The target is the enamine deaminase RidA from an unclassified Polaromonas, possibly a single domain of the protein.

Target sequence: MQDLRWPSAAGGRSRVVARDAQVFAVANASDAGLDFAGQLAQTLAMLDAHLAHVGASRASLLSVQIFLTDFQHKPVLDAAWREWIGDDSATWPQRAVIGAQLDGGLLVEMVVTAFR

The site is mostly helical. One stretch, from Leu34 to Asp48, presents the small Ala37, Gly38 and Ala41 near the acidic loop residue Asp35. Another offers the nonpolar Pro75, Val76, Ala79 and Ala80, followed by Glu83 and Trp84.

The starting design, a 79-residue minibinder, meets this surface mainly through its third helix.

Starting sequence: SPEDYRDPFEDPEMAKKFPKPELKGYRDGLKMVIRGLKRLLKKAEEKGDEESKKVAEILRKEIEEAEGNLKKVEEKMKE

Folding the sequences together gives this model.
């Protein structure tokens, strides 16, 4: 099966890649000037779009690493995540939240794997 | 074929081609965040101790700001 990709316009990397059943994706805000809730909203929307592009969904997620610049944002992250991922615990991915410096004013970034 | 596949946020020419998809995604994401914040606020209000009252006040401000941004996005989508 040929790989599906969403190449980055910057070159040298892809925002989502699928090979056979395996999916790898990254998501972040497109507007780093937004407050945390806004950046998180864009990040989740981008993740949905990347997963859908390769025929996957939130239910396909296996592993999620969330990079966060300030842990004071974690309660907002957790509340939105719980709403976004939904109530079906059989589909909940592994998840870790990791403190990190992010590029260019980004407050949150997500790196995920899925199995479609 | 994936050759038409582009991230509108990373390609200015694609952004011109698809002006509404960014706003719709942001709008839907804001709705999800607001719903989550409201659930967290309800829990803080039910707990009611001094720490939870401080958290609730912060959440009310964040919800108000996010709802304001949602209204702006929805107005922009009418244009």
């Amino acid at each position: 099966m040929q790989d599906l990709r969403w190449p980055s316009a910057a070159g040298g990397r892809s925002r989502v890649v699928a090979r056979d059943a395996q999916v790898f994706a990254v998501a972040n805000a497109s507007d780093a000037g937004l407050d945390f809730a806004g950046q998180l909203a864009q990040t989740l929307a981008m993740l949905d779009a990347h997963l859908a592009h390769v025929g996957a969904s939130r239910a396909s997620l296996l592993s999620v690493q969330i990079f966060l610049t300030d842990f004071q944002h974690k309660p907002v992250l957790d509340a939105a995540w719980r709403e976004w991922i939904g109530d079906d615990s059989a589909t909940w991915p592994q998840r870790a939240v990791i403190g990190a410096q992010l590029d260019g004013g980004l407050l949150v970034e997500m790196v995920v794997t899925a199995f479609r | 074929s994936p050759e038409d596949y582009r991230d509108p946020f990373e390609d200015p020419e694609m952004a011109k081609k698809f002006p509404k998809p960014e706003l719709k995604g942001y709008r839907d994401g804001l709705k999800m965040v607001i719903r989550g914040l409201k659930r967290l606020l309800k829990k803080a209000e039910e707990k009611g101790d001094e720490e939870s009252k401080k958290v609730a006040e912060i959440l009310r401000k964040e919800i108000e700001e996010a709802e304001g941004n949602l209204k702006k996005v929805e107005e922009k989508m009418k244009e």

Each variant makes swaps in the parent sequence, the best binder so far, and is compared with it. All structures and binding outcomes here are computed, not measured.

One would expect the first variant, Arg6 to Phe with Glu10 to Leu, to bind about as tightly as the parent sequence. Arg6 only grazes target Trp6, and neither new side chain finds a steady partner. The binder shifts and its Phe9 meets target Arg15, without apparent benefit.

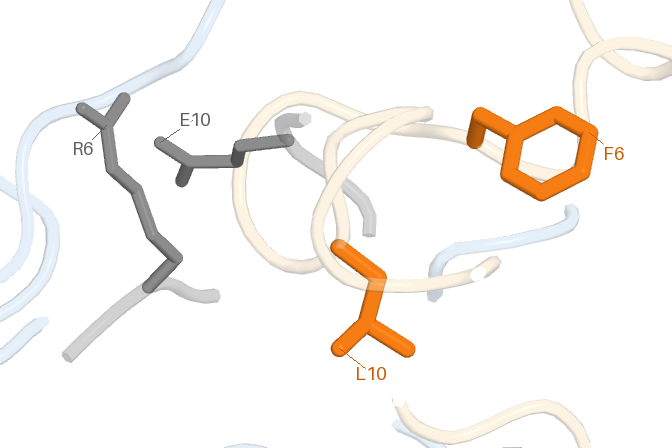
Arg6 to Phe and Glu10 to Leu, with the old binder overlaid on the new pose and no target residue near enough to draw; close-ups show old side chains gray, new ones orange and target residues blue. The close-ups each come from a single predicted structure, whose polar contacts are dashed; the discussion ignores those that don't recur across predictions.

If the binder takes on Asn69 to Asp, its engagement will likely be preserved. Asn69 brushes target Asp35, while the aspartate has no lasting contact, suggesting that this position contributes little here.

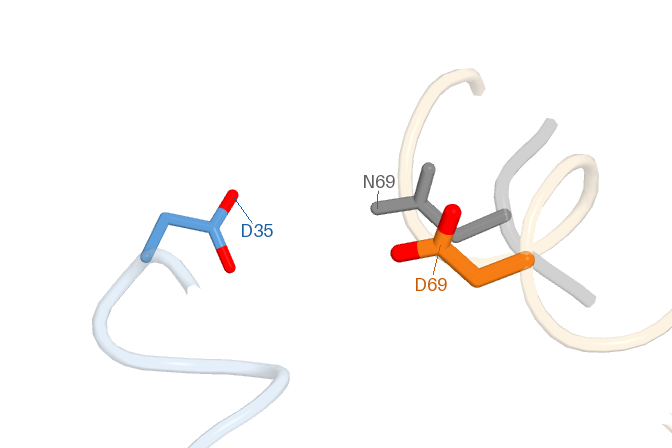
Asn69 to Asp, with target Asp35.

Swapping Pro8 to Glu and Leu37 to Arg leaves a far weaker predicted binder. Pro8 rests on target Trp6 and Leu37 on target Val76, but the variant cannot be placed reliably. A charge probably suits the nonpolar surface around Val76 poorly, although either swap could be responsible.

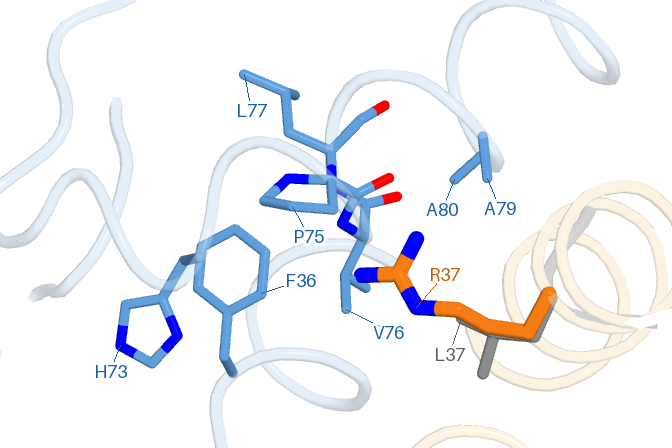
Leu37 to Arg, overlaid on the earlier pose, with target Phe36, Pro75, Val76 and Ala80.

A variant combining Arg6 to Leu, Asp7 to Leu, Arg35 to Lys and Gly36 to Arg is expected to bind far more weakly. No dependable pose emerges. In the parent sequence, Arg6 and Asp7 skim target Trp6, Arg35 forms a salt bridge with target Glu83, and Gly36 lies near target Ala79 and Glu83. Arginine may not fit where glycine sits, but the swaps cannot be separated.

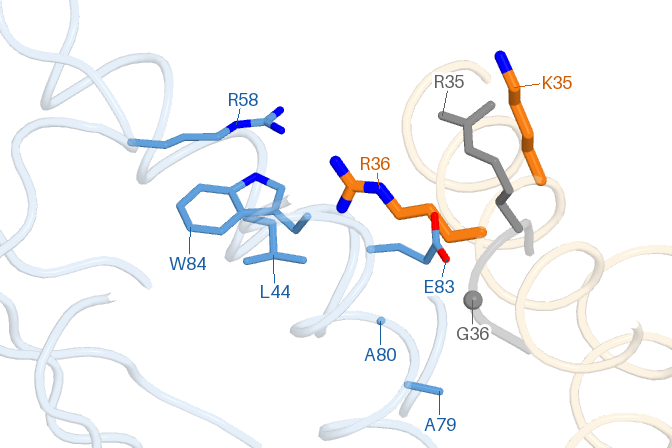
Gly36 to Arg and Arg35 to Lys, with target Ala79, Ala80, Glu83 and Trp84.

With Leu40 to Glu, engagement will likely be enhanced. Glutamate lies against target Ala79 as leucine does, and the binder's neighbouring Arg39 gains a salt bridge to target Asp87 while nearing target Arg82. The glutamate's carbon stem may supply enough packing while its charge suits this more polar edge. This variant becomes the parent sequence.

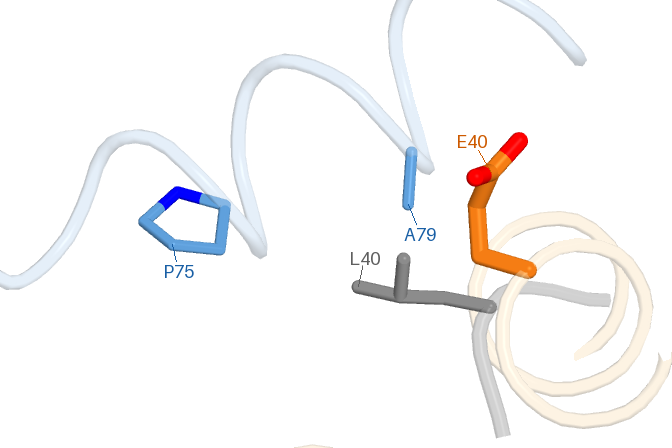
Leu40 to Glu, with target Pro75 and Ala79.

Gly29 to Val together with Ala44 to Leu makes a stronger predicted binder. Where glycine hardly reaches target Ala41, valine nestles against target Ala41, Leu44 and Ala45; the binder's position 44 has no steady contact before or after. Filling a shallow nonpolar hollow is a plausible explanation, though the swaps come together and the pose moves, bringing the binder's first helix into new contacts. Both are carried forward.

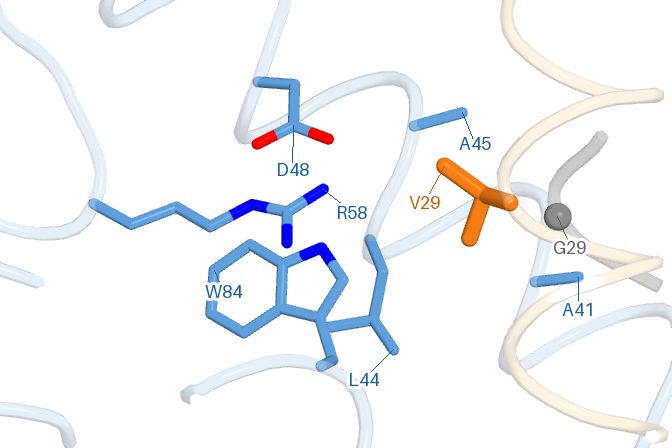
Gly29 to Val, with target Ala41, Leu44, Ala45 and Trp84.

One would expect the variant with Asp4 to Glu and Leu30 to Arg to bind far more weakly. Glu4 retains the salt bridge to target Arg13 but loses the aspartate's backbone hydrogen bond with target Arg15. Arg30 still lies on target Ala41, placing a charge where leucine offers a nonpolar match. The pose shifts, and either change may contribute.

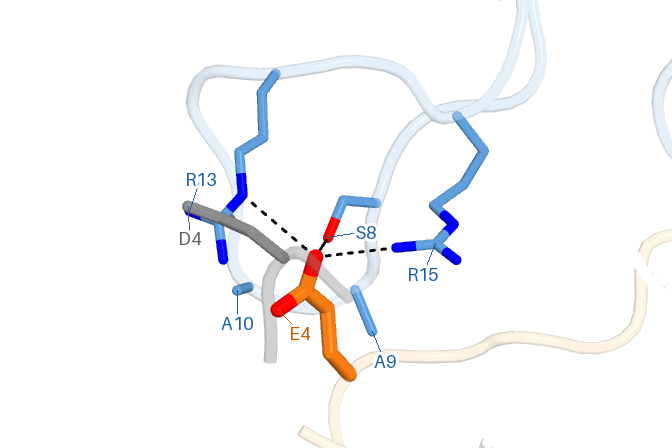
Asp4 to Glu, with the old binder overlaid on the new pose, near target Ala10, Arg13 and Arg15.

If the binder takes on Met32 to His, its engagement will likely be impaired. Methionine fits against target Arg58, Glu83 and Trp84, all of which histidine merely grazes. A flexible, nonpolar chain seems to follow this surface better than a shorter, polar ring.

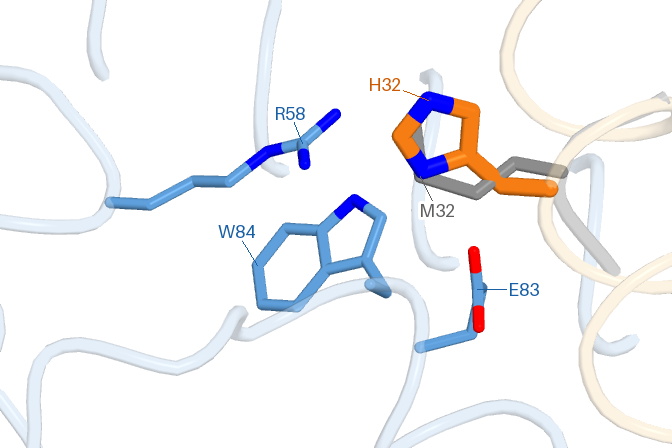
Met32 to His, with target Arg58, Glu83 and Trp84.

Met32 to Asn with Val55 to His leaves a much weaker predicted binder. Asparagine loses target Trp84 and only skims target Arg58 and Glu83, again suggesting a need for nonpolar reach. In the binder's fourth helix, His55 also gives up valine's contact with target Pro75, which may add to the loss.

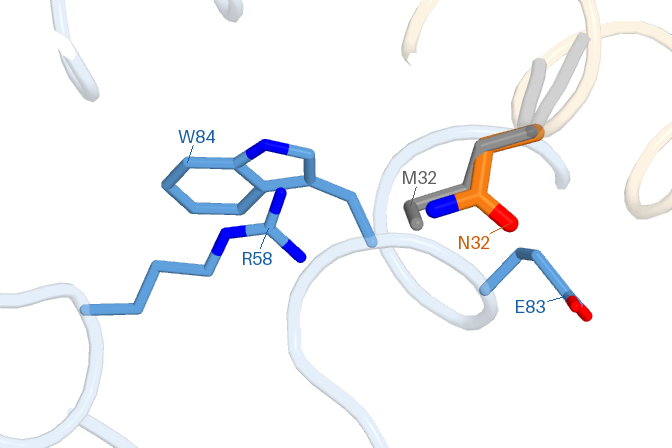
Met32 to Asn, with target Arg58, Glu83 and Trp84.

The Gly25 to Pro variant is expected to bind about as tightly as the parent sequence. Both residues only brush target Ala45. Proline often disrupts helices, but is perhaps tolerated this near the start of one.

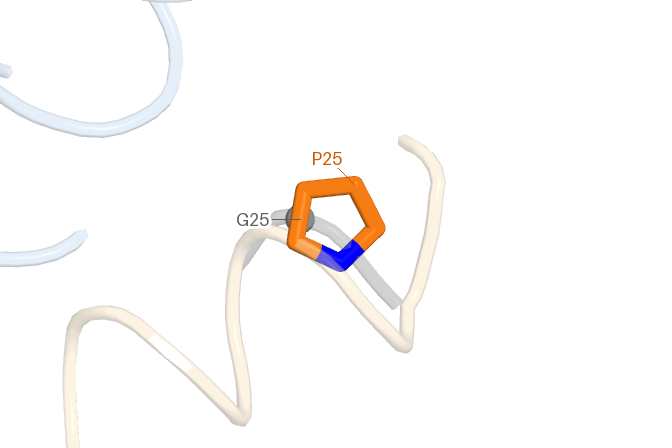
Gly25 to Pro, with no target residue near enough to draw.

With Arg39 to Glu, engagement will likely be preserved. A salt bridge to target Glu83 gives way to like charges side by side, while the binder's Val29 gains contact with target Trp84. The contacts do not readily explain this tolerance, but the bridge appears dispensable.

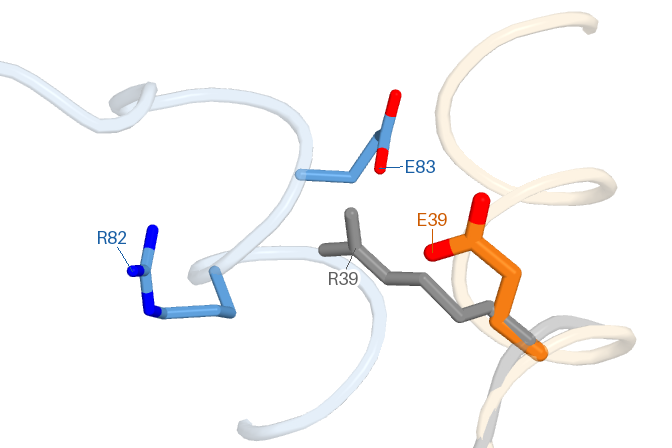
Arg39 to Glu, with target Arg82 and Glu83.

Glu62 to Lys makes a far weaker predicted binder. Although close to the like-charged target Asp35, glutamate hydrogen-bonds to the backbone of target Ala37 and sits against Ala37 and Val76. Lysine scarcely reaches Val76, and the pose moves. Accepting that hydrogen bond, which lysine's side chain cannot do, seems to matter more than complementing the nearby charge.

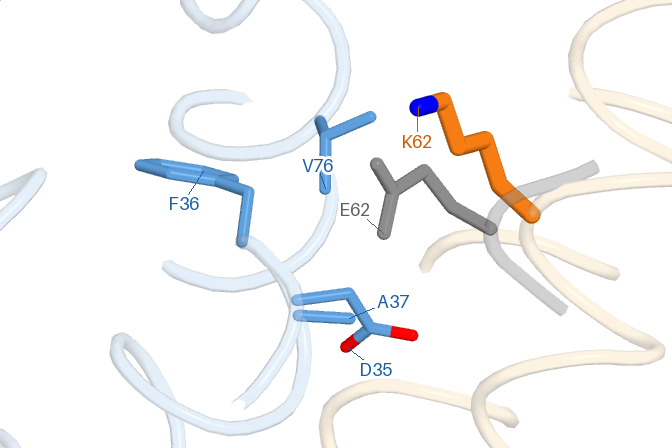
Glu62 to Lys, with target Asp35, Phe36, Ala37 and Val76.

One would expect the variant with Asp7 to Glu and Glu62 to Met to bind more weakly. Glu7 keeps contact with target Ser30 and adds a hydrogen bond to it. Met62 still covers target Val76 but loses Ala37 and its backbone bond. The swaps are not separated, but the result fits a preference for glutamate at 62.

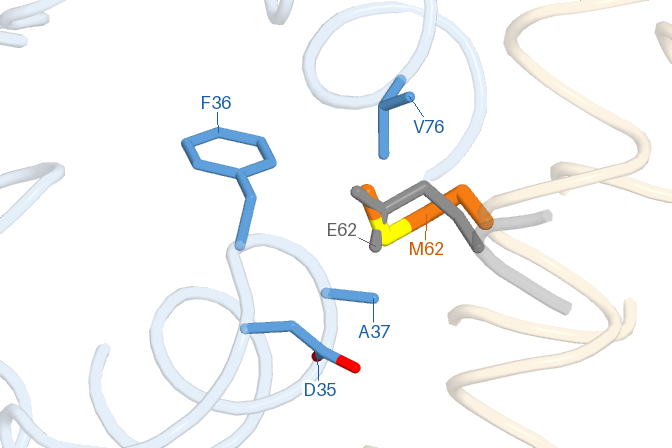
Glu62 to Met, with target Asp35, Phe36, Ala37 and Val76.

If the binder takes on Asp4 to Tyr and Asn69 to Asp, its engagement will likely be enhanced. Tyr4 abandons the salt bridge to target Arg13 and the backbone bond with target Arg15. Asp69 trades faint contacts around target Asp35 for a like-charge approach to it. These contacts do not explain the gain, and Asn69 to Asp alone is neutral in the starting design. Both swaps enter the parent sequence.

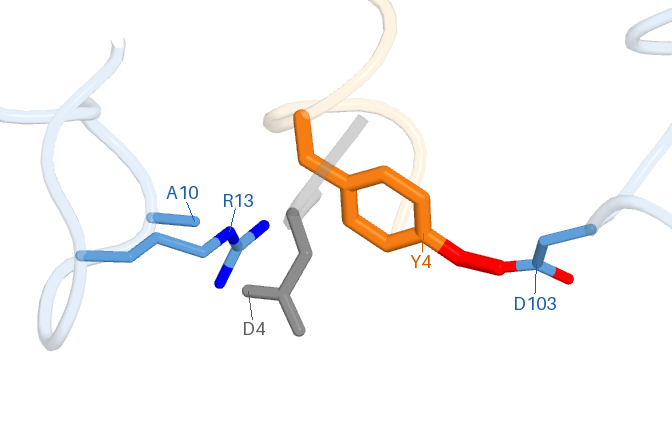
Asp4 to Tyr, with the old binder overlaid on the new pose, near target Ala10, Arg13 and Asp103.

Val29 to Trp leaves a far weaker predicted binder. Valine's fit against target Ala41, Leu44 and Ala45 is replaced by no reliable pose at all. The hollow presumably has room for more than glycine but not for tryptophan's bulky rings.

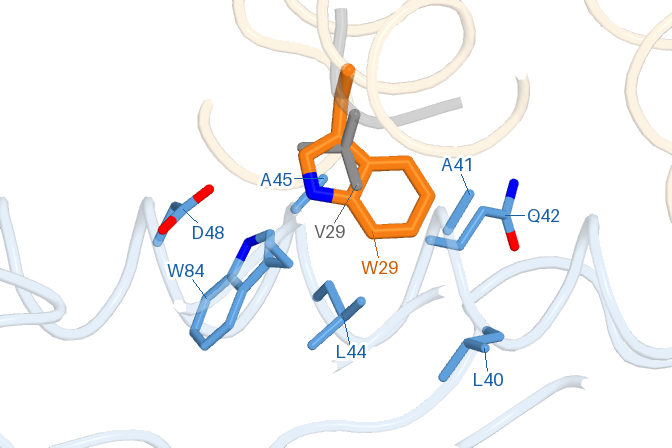
Val29 to Trp, overlaid on the earlier pose, with target Ala41, Leu44, Ala45 and Trp84.

The variant with Leu59 to Phe and Asp69 to Gly is expected to bind about as tightly as the parent sequence. Phenylalanine extends leucine's contact with target Val76 to Pro75 and Ala79, and glycine removes the charge near target Asp35. However, the binder's Val55 loses target Pro75 and its Glu62 loses target Val76, so the ring may simply redistribute the packing.

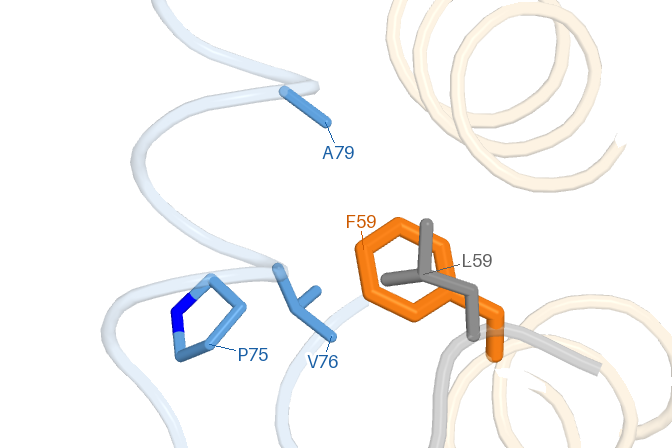
Leu59 to Phe, with target Pro75, Val76 and Ala79.

With Met14 to Phe, Tyr26 to Lys, Arg35 to Asn and Glu62 to Met, engagement will likely be severely impaired. Position 14 remains without a steady partner. Lys26 trades tyrosine's packing on target Ala41 and Gln42 for a salt bridge to target Asp35, Asn35 touches target Glu83 without arginine's bridge, and Met62 loses the backbone bond to target Ala37. The binder shifts, pulling its Val29 off target Leu44 and Ala45. The new charge pair apparently cannot offset these losses, though no single swap can be blamed.

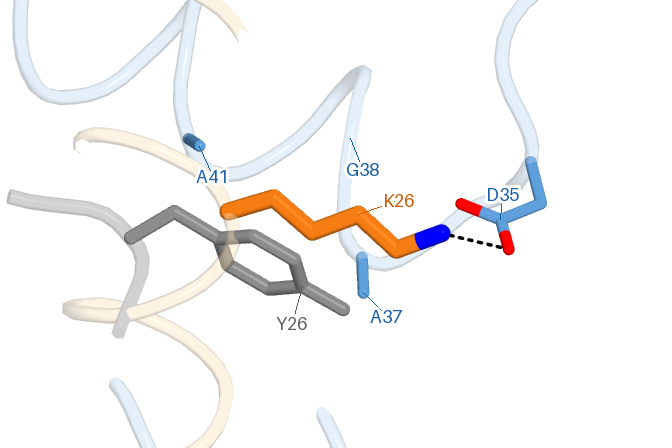
Tyr26 to Lys, with the old binder overlaid on the new pose, near target Asp35, Ala37, Gly38 and Ala41.

Tyr4 to Asp, Pro8 to Lys, Arg35 to Gln and Glu65 to Ser together make a stronger predicted binder. Position 4 has no steady contact either way, and Lys8 drops proline's faint touch on target Arg15. Gln35 replaces the salt bridge to target Glu83 with a hydrogen bond, while Ser65 turns a like-charge encounter with target Asp35 into a hydrogen bond. As the pose shifts, the binder's Glu62 settles against target Phe36 and Ala37. Neutral donors plausibly suit these acids, though the credit cannot be divided. The swaps are all retained.

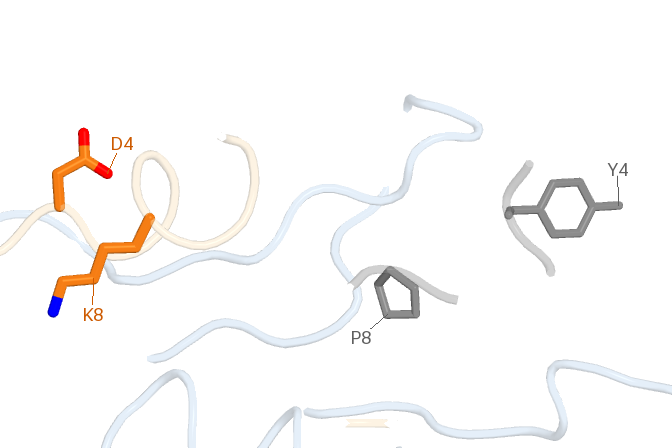
Tyr4 to Asp and Pro8 to Lys, with the old binder overlaid on the new pose and no target residue near enough to draw.

This variant is the best overall, with a confidently modelled interface and far better predicted binding than the start. It differs from the start at Lys8, Val29, Gln35, Glu40, Leu44, Ser65 and Asp69.

Final sequence: SPEDYRDKFEDPEMAKKFPKPELKGYRDVLKMVIQGLKRELKKLEEKGDEESKKVAEILRKEIESAEGDLKKVEEKMKE

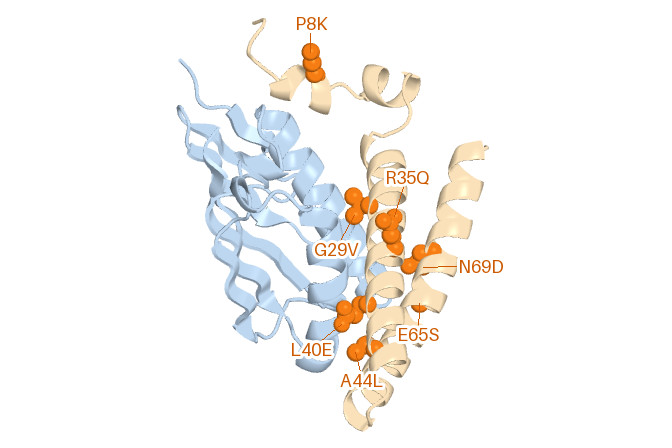
The whole final complex, with the target pale blue, the binder pale orange and side chains that differ from the start as orange spheres.

For this target, the predictions favor a largely nonpolar face on the binder's third helix. Position 29 suits a compact residue such as valine against target Ala41, Leu44, Ala45 and Trp84, and position 32 a long, flexible methionine over target Glu83 and Trp84. The binder's Tyr26, Leu30 and Val33 cover target Ala41, while its Leu37 and Val55 meet target Val76 and Pro75, respectively.

Around this core, the predictions favor glutamate at 62 to bond with the backbone of target Ala37, and glutamate at 40 beside target Ala79. Gln35 and Ser65, gained in combination, offer neutral hydrogen bonds to target Glu83 and Asp35. Positions 25, 39 and 69 appear tolerant.

The predictions disfavor a bulky ring at 29, a short polar residue at 32 and loss of the glutamate at 62. On weaker evidence from combined swaps, they also argue against positive charges at 26, 30, 36 and 37, even though the site carries acidic residues.